# Mutating an antibody Fv against an ABM domain-containing protein

The target was an ABM domain-containing protein: MHHQRLFQRRGGTRNVLVTFDVKPEYTDALIEAFLDVTPDSRGAPGNIRFDLYQAIEAPNTLVLFERWENVAAHEAHLAQDYNAPVSAVMADALEEPLSPATRILAVDASE

The starting binder was an antibody Fv: VH: QVQLVQSGAEVKKPGSSVKVSCKASGYTFTVYFIHWVRQAPGQGLEWMGWISAHDGDTQYNEKFKGRVTITADKSTSTAYMELSSLRSEDTAVYYCARERSGAWYWGQGTTVTVSS VL: DIQMTQSPSSLSASVGDRVTITCKASQNIGKMLAWYQQKPGKAPKSLISSANRLQSGVPSRFSGSGSGTDFTLTISSLQPEDFATYFCQQRWSTPYTFGQGTKVEIK

Modelled complex:
């Protein structure tokens, strides 16, 4: 109870970091698919942040940083049909199966 | 340069079926959803369903459940909507639309008239 | 199903007028709202997505605002080509329902 309360209640928001190790021939297509869904992801109820990054020194590594007002908002987003263009490209795009997203605590986030 | 070209107008009897085609060009067909929407004369727009051309996954408006089938043919970049057990109230213009970045790019529409 | 209610159902206006159309969702949809223009005998045309994101090729006299349940489309100075019917659409939850439309007619 105390341990769970400390880690689960601090901050109140759902924040995740997702890393994609992308096959070189799919990197541009996956970036385009993410750019296509970004307006909807940012427009979804409870979205605080939805940002895609490309590693400069490893350009086939992409990182998605998300912030949601709560777990329910994040889960509602994950269930949305607008994610399908990303899912369509992703099916063939990764070097390794996608690892679970890293859940992170907002220690001092500017938004 | 994105184009969605639909099949021609159809006149149908009650109880029959209609299959409307939507030929896509100017983009990667398998990446984006195709939506189907209809508009009865003098009425508003009604969403019927979507298809993912990548894997053939679909979702339908429950109003049409059991009567609508949406399919896609990757080799011809063509989506299809079939509506069965037609009724006079199915008289409408049927549109396909490709969704990208929250914006819909519409086909020209296909008039389907159901009369005895 | 999310109900979308537009106001007004129709309006008469003159070239140069400022026109405001509202759209109300029956539940919170964030900014998951689109606006379309439709002329008689033509397919709808996307004007605005994500409540306020103007589509490419759409004149800057068109603007959208709102979040949650209340949304507005504004035409700052009506032009002859703007006489049409306008629809809002929510894109948050299937079925992706449309408003009933607002017909903008010449006065």
């Amino acid at each position: 109870m105390h341990h769970q309360r400390l880690f689960q209640r601090r901050g109140g928001t759902r924040n995740v970091l997702v890393t994609f190790d992308v096959k070189p021939e799919y990197t541009d297509a996956l970036i385009e698919a993410f750019l296509d869904v970004t307006p909807d992801s940012r427009g979804a109820p409870g979205n605080i942040r939805f940002d895609l990054y490309q590693a400069i020194e490893a350009p086939n590594t992409l990182v998605l940083f998300e912030r949601w007002e709560n777990v329910a908002a994040h889960e509602a987003h994950l269930a949305q049909d607008y994610n399908a263009p990303v899912s369509a490209v992703m099916a063939d795009a990764l070097e390794e199966p996608l690892s679970p997203a890293t859940r992170i605590l907002a220690v001092d986030a500017s938004e | 340069q994105v184009q969605l070209v639909q099949s021609g107008a159809e006149v149908k009897k009650p109880g029959s079926s209609v299959k409307v085609s939507c030929k896509a060009s100017g983009y990667t067909f398998t990446v984006y959803f195709i939506h189907w929407v209809r508009q009865a004369p003098g009425q508003g727009l009604e969403w019927m369903g979507w298809i993912s051309a990548h894997d053939g996954d679909t979702q339908y408006n429950e109003k049409f459940k059991g009567r609508v089938t949406i399919t896609a043919d990757k080799s011809t970049s063509t989506a299809y909507m079939e509506l069965s057990s037609l009724r006079s109230e199915d008289t409408a213009v049927y549109y396909c639309a490709r969704e990208r970045s929250g914006a819909w790019y519409w086909g020209q529409g296909t008039t389907v008239t159901v009369s005895s | 199903d999310i109900q979308m209610t537009q106001s007004p159902s129709s309006l008469s206006a003159s070239v140069g007028d400022r026109v405001t159309i509202t759209c109300k969702a029956s539940q919170n949809i964030g900014k998951m709202l689109a606006w379309y223009q439709q002329k008689p005998g033509k397919a709808p045309k996307s004007l605005i997505s994500s409540a306020n994101r103007l589509q490419s090729g759409v004149p800057s006299r068109f603007s959208g605002s709102g979040s949650g349940t209340d949304f507005t489309l504004t035409i700052s100075s009506l032009q002859p080509e703007d006489f049409a019917t306008y629809f809002c659409q929510q894109r948050w939850s299937t079925p992706y329902t449309f408003g009933q439309g607002t017909k903008v007619e010449i006065k």

The site was largely helical, with acidic target residues E32, D36, D40 and D81 alongside small residues and prolines, including G43, A44, P45 and P85. Numbering is sequential along each chain, not by an antibody scheme. All structures and binding changes were computed predictions, not laboratory measurements.

## The light chain around target P39 to P45

The mutant with G to Q at light position 30 was predicted to bind far less tightly than the starting design. The glycine had only grazed target G43 and P45. The mutant could not be placed reliably, but a side chain may have crowded this loop.

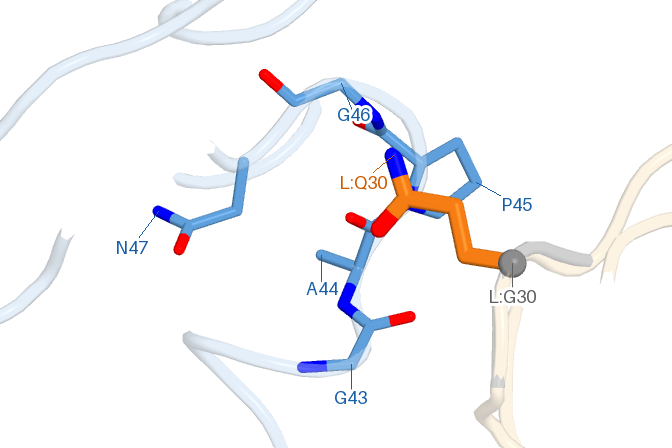
Light G to Q at position 30, overlaid on the earlier pose near target G43 to N47, with the old residue gray, the new orange and the target blue. Each close-up shows one of several predicted models, with close polar atoms joined by dashes; some don't hold up in repeat predictions, and the text doesn't count them.

After W to H at light position 92, the modelled interface was less stable. The tryptophan had rested against target A44, P45, A76, Q80 and Y82. No dependable pose emerged, though the smaller, more polar histidine would probably cover this patch poorly.

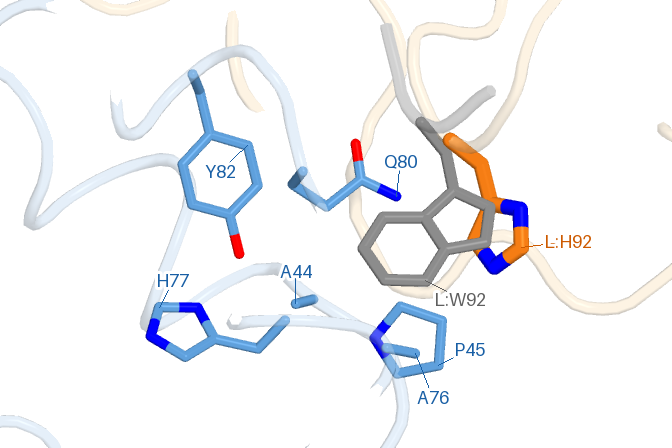
Light W to H at position 92, beside target P45, A76 and Q80.

Relative to the starting design, M to V at light position 32 made the predicted interaction far weaker. Methionine had lain across target D40, G43, A44 and Y82. The new pose was uncertain, but short, branched valine may have lacked the necessary reach.

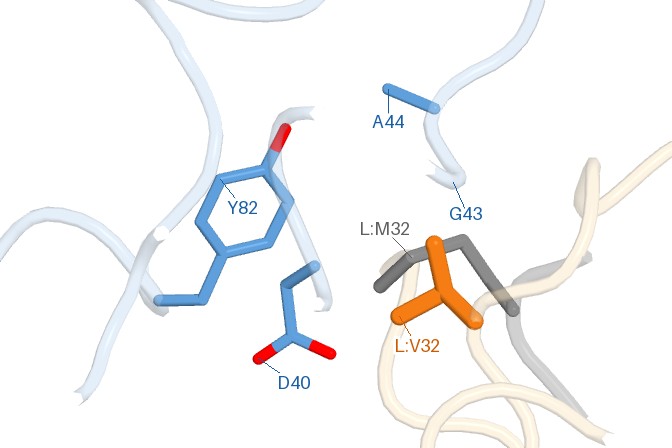
Light M to V at position 32, beside target D40, G43, A44 and Y82.

G to S at light position 30 sharply reduced predicted affinity, again leaving no trustworthy pose. That even serine fared badly suggested either little room beside target G43 and P45 or a backbone shape that favored glycine.

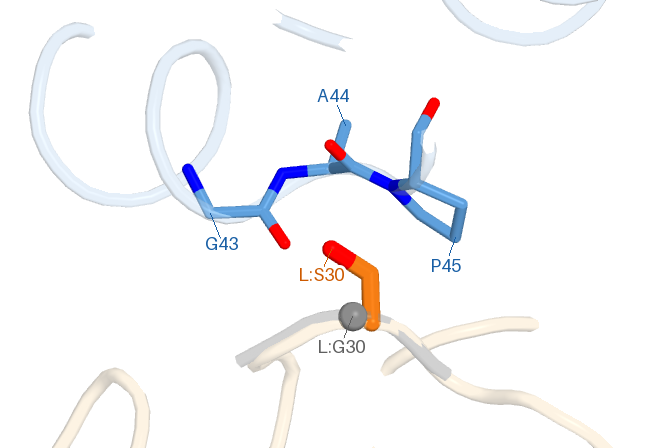
Light G to S at position 30, overlaid on the earlier pose near target G43, A44 and P45.

Given S to G at light position 50, binding was expected to improve. Serine had brushed target P39 and D40, whereas glycine made no lasting contact. However, target D40 gained a salt bridge with light R53 and a hydrogen bond from the backbone of heavy G102, so removing the side chain may have let other residues settle closer. This became the best design so far.

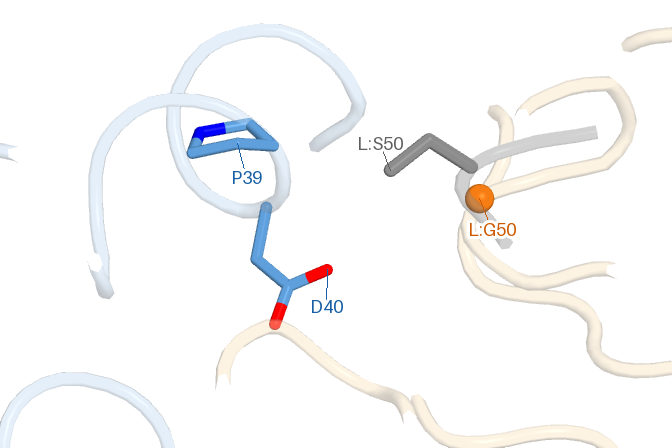
Light S to G at position 50, beside target P39 and D40.

## The first heavy loop at target D81 and D36

With F to N at heavy position 33, predicted binding improved greatly. Phenylalanine had pressed against target D81 and A84, while asparagine hydrogen-bonded to the backbone of that aspartate. A small amide probably suited this charged neighborhood better than a hydrophobic ring. The mutation was carried forward with light G50.

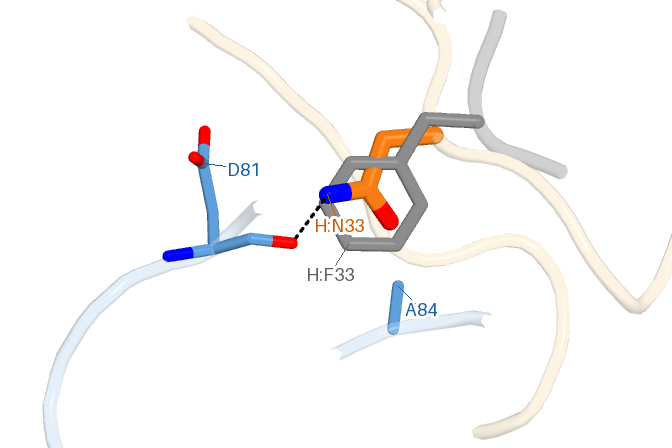
Heavy F to N at position 33, beside target D81 and A84.

The mutant with Y to L at heavy position 32 was expected to bind much less tightly than the best design so far. Tyrosine had hydrogen-bonded to target D36 and leaned on both D36 and P85. Leucine, lacking the ring and hydroxyl, held no steady contact, and the rearranged contacts elsewhere apparently did not compensate.

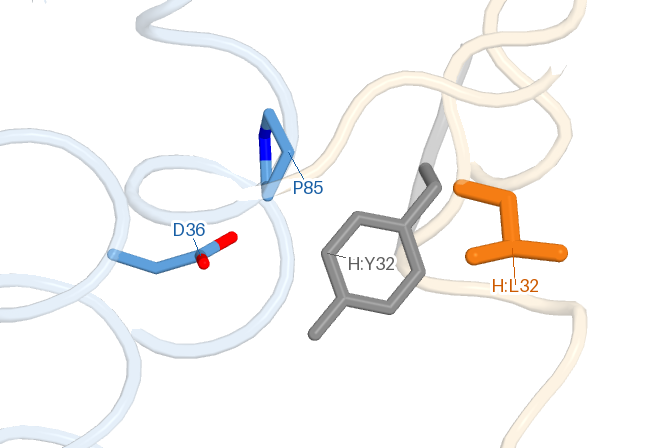
Heavy Y to L at position 32, beside target D36 and P85.

## The third light loop at target P45, Q80 and D81

After W to F at light position 92, the computed interface was far less stable. Phenylalanine kept the backbone hydrogen bond to target Q80 and the packing with P45 and A76, but no longer packed against A44 or Q80. Light M32 also lost its packing with target D40 and G43, suggesting that tryptophan had supported it.

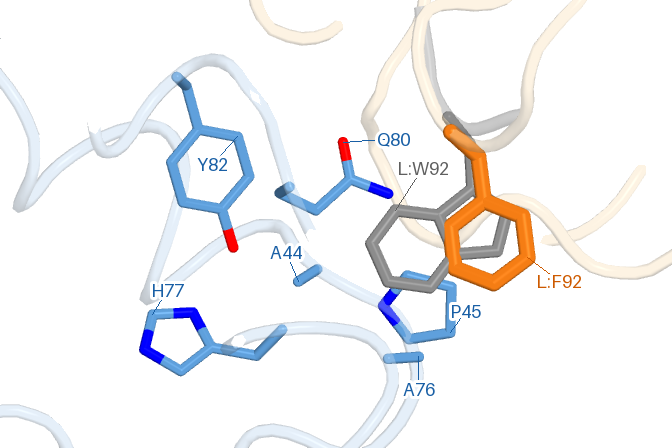
Light W to F at position 92, beside target A44, P45, A76 and Q80.

Relative to the best design so far, W to Y at light position 92 made the modelled interaction weaker. Tyrosine kept the same backbone bond but packed only against target P45, and light M32 lost the same contacts. A single ring seemed insufficient, although the contacts did not explain why tyrosine cost less than phenylalanine.

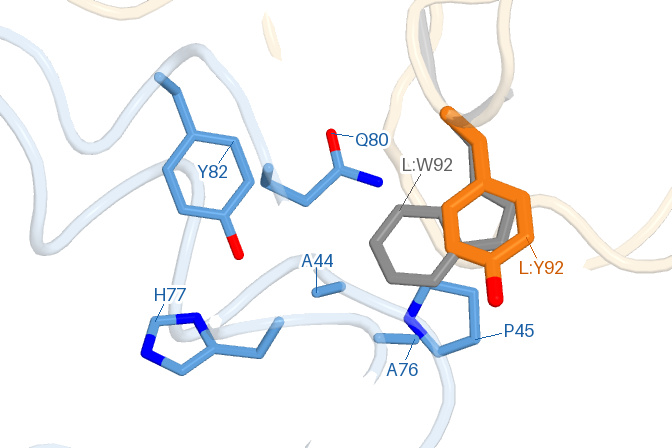
Light W to Y at position 92, beside target A44, P45, A76 and Q80.

Y to I at light position 96 reduced predicted affinity. Tyrosine had touched target D81 and hydrogen-bonded to it, whereas nonpolar isoleucine found no stable contact, the likely reason for the decline. Meanwhile, target D40 switched its salt bridge from light R53 to light R91.

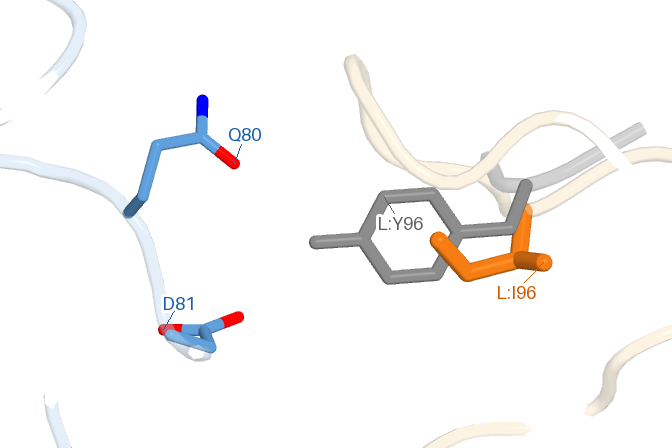
Light Y to I at position 96, beside target Q80 and D81.

Given Y to K at light position 96, stronger binding was expected. Lysine replaced the tyrosine's hydrogen bond and packing with a salt bridge to target D81, and light R91 regained its salt bridge to target D40 without displacing light R53. Positive charge plausibly complemented this acidic surface. Light K96 joined light G50 and heavy N33 in the best design so far.

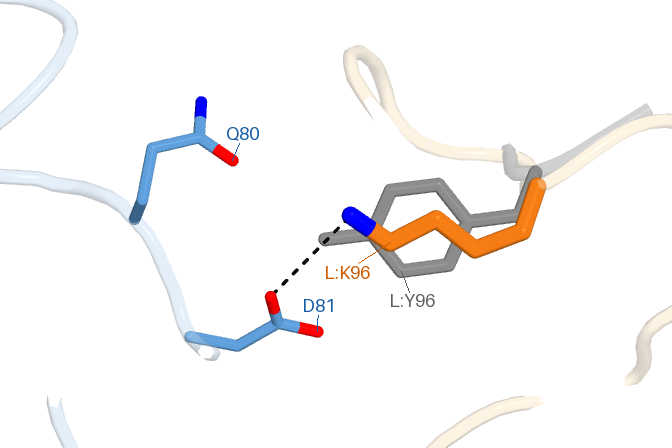
Light Y to K at position 96, beside target Q80 and D81.

## The heavy chain at target P85 and D36

With V to W at heavy position 31, predicted binding held roughly steady. Valine had rested on target P85 alone, while tryptophan also reached A29, E32, A33, A88 and V89. Heavy S101 lost its packing against target D36, which may have offset the wider footprint. Valine was retained.

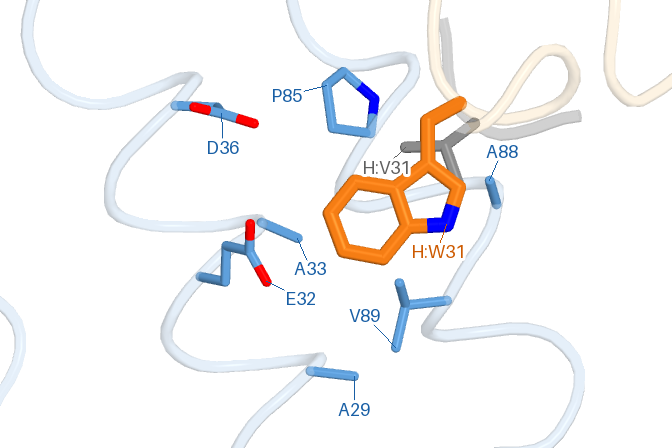
Heavy V to W at position 31, beside target E32, A33, P85 and V89.

The mutant with V to M at heavy position 31 was predicted to bind about as well as the best design so far. Methionine kept the contact with target P85 and added V89, but the extra reach seemed to matter little, and it was not adopted.

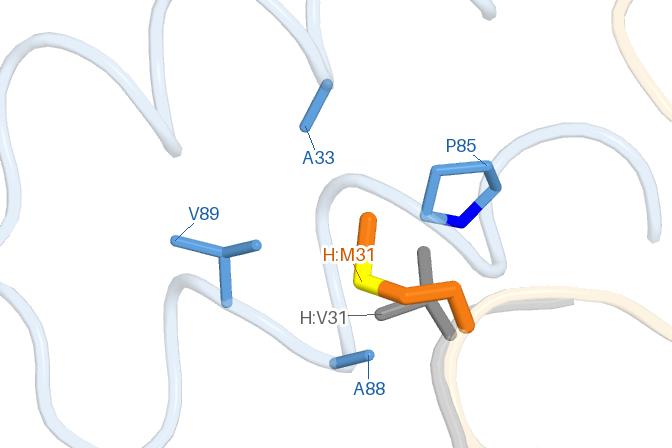
Heavy V to M at position 31, beside target P85 and V89.

After S to H at heavy position 101, the modelled interface was less stable. Serine had nestled against target D36, hydrogen-bonding to both its side chain and its backbone. Histidine lost the bond to the backbone, and heavy R100 stopped packing against that aspartate. The ring was probably too bulky for this arrangement.

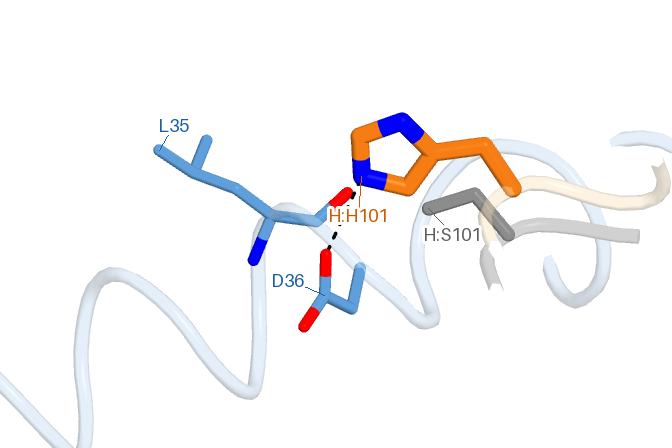
Heavy S to H at position 101, beside target L35 and D36.

Compared with the best design so far, V to D at heavy position 31 made the predicted interaction much weaker. Unlike valine, aspartate only skimmed target P85, and heavy Y32 and S101 both lost their packing against target D36. A negative charge probably suited neither the nonpolar proline nor the nearby acids.

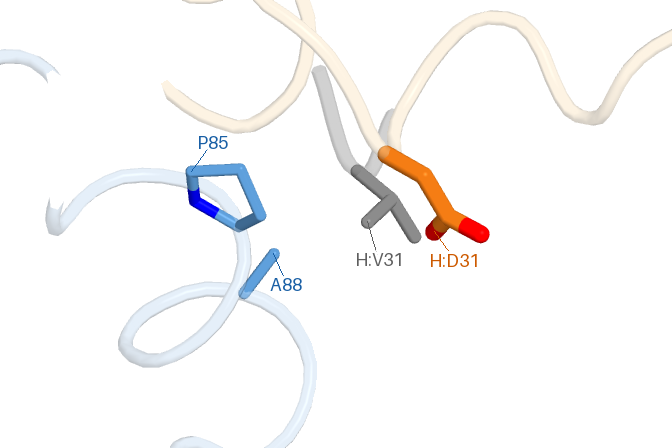
Heavy V to D at position 31, beside target P85 and A88.

V to I at heavy position 31 was about neutral for predicted affinity. Isoleucine sat against target P85 as valine had, consistent with a modest hydrophobic contact being enough, and valine stayed.

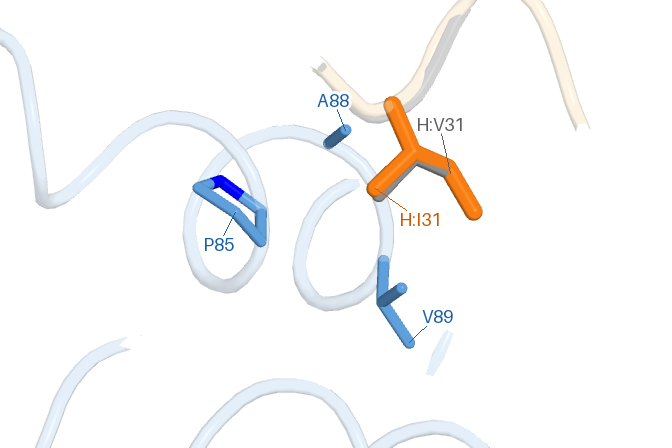
Heavy V to I at position 31, beside target P85, A88 and V89.

## The whole interface

The best design overall combined S to G at light position 50, F to N at heavy position 33 and Y to K at light position 96. It was predicted to bind far better than the start, with a confidently modelled interface.

Its sequence was: VH: QVQLVQSGAEVKKPGSSVKVSCKASGYTFTVYNIHWVRQAPGQGLEWMGWISAHDGDTQYNEKFKGRVTITADKSTSTAYMELSSLRSEDTAVYYCARERSGAWYWGQGTTVTVSS VL: DIQMTQSPSSLSASVGDRVTITCKASQNIGKMLAWYQQKPGKAPKSLISGANRLQSGVPSRFSGSGSGTDFTLTISSLQPEDFATYFCQQRWSTPKTFGQGTKVEIK

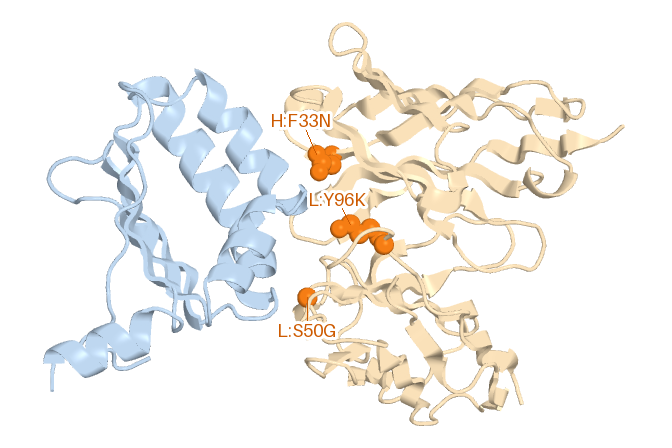
The final complex, with the target pale blue, the binder pale orange and side chains that differ from the start as orange spheres.

The predictions favored polar and positive partners for the target's acids. Target D81 was best served by a lysine at light 96 and a small amide at heavy 33. Target D40 paired with light R53 and R91, with glycine preferred nearby at light 50. Target D36 favored the hydroxyl-bearing ring of heavy Y32 and the compact heavy S101, alongside a salt bridge from heavy R100.

Around target G43 to P45, the predictions favored glycine at light 30, a long, flexible methionine at light 32 and a broad tryptophan at light 92. Over target P85, every hydrophobic residue tried at heavy 31 served about equally. The changes to avoid were adding a side chain at light 30, shrinking light 32 or 92, putting aliphatic residues at heavy 32 or light 96, adding bulk at heavy 101 and placing negative charge at heavy 31.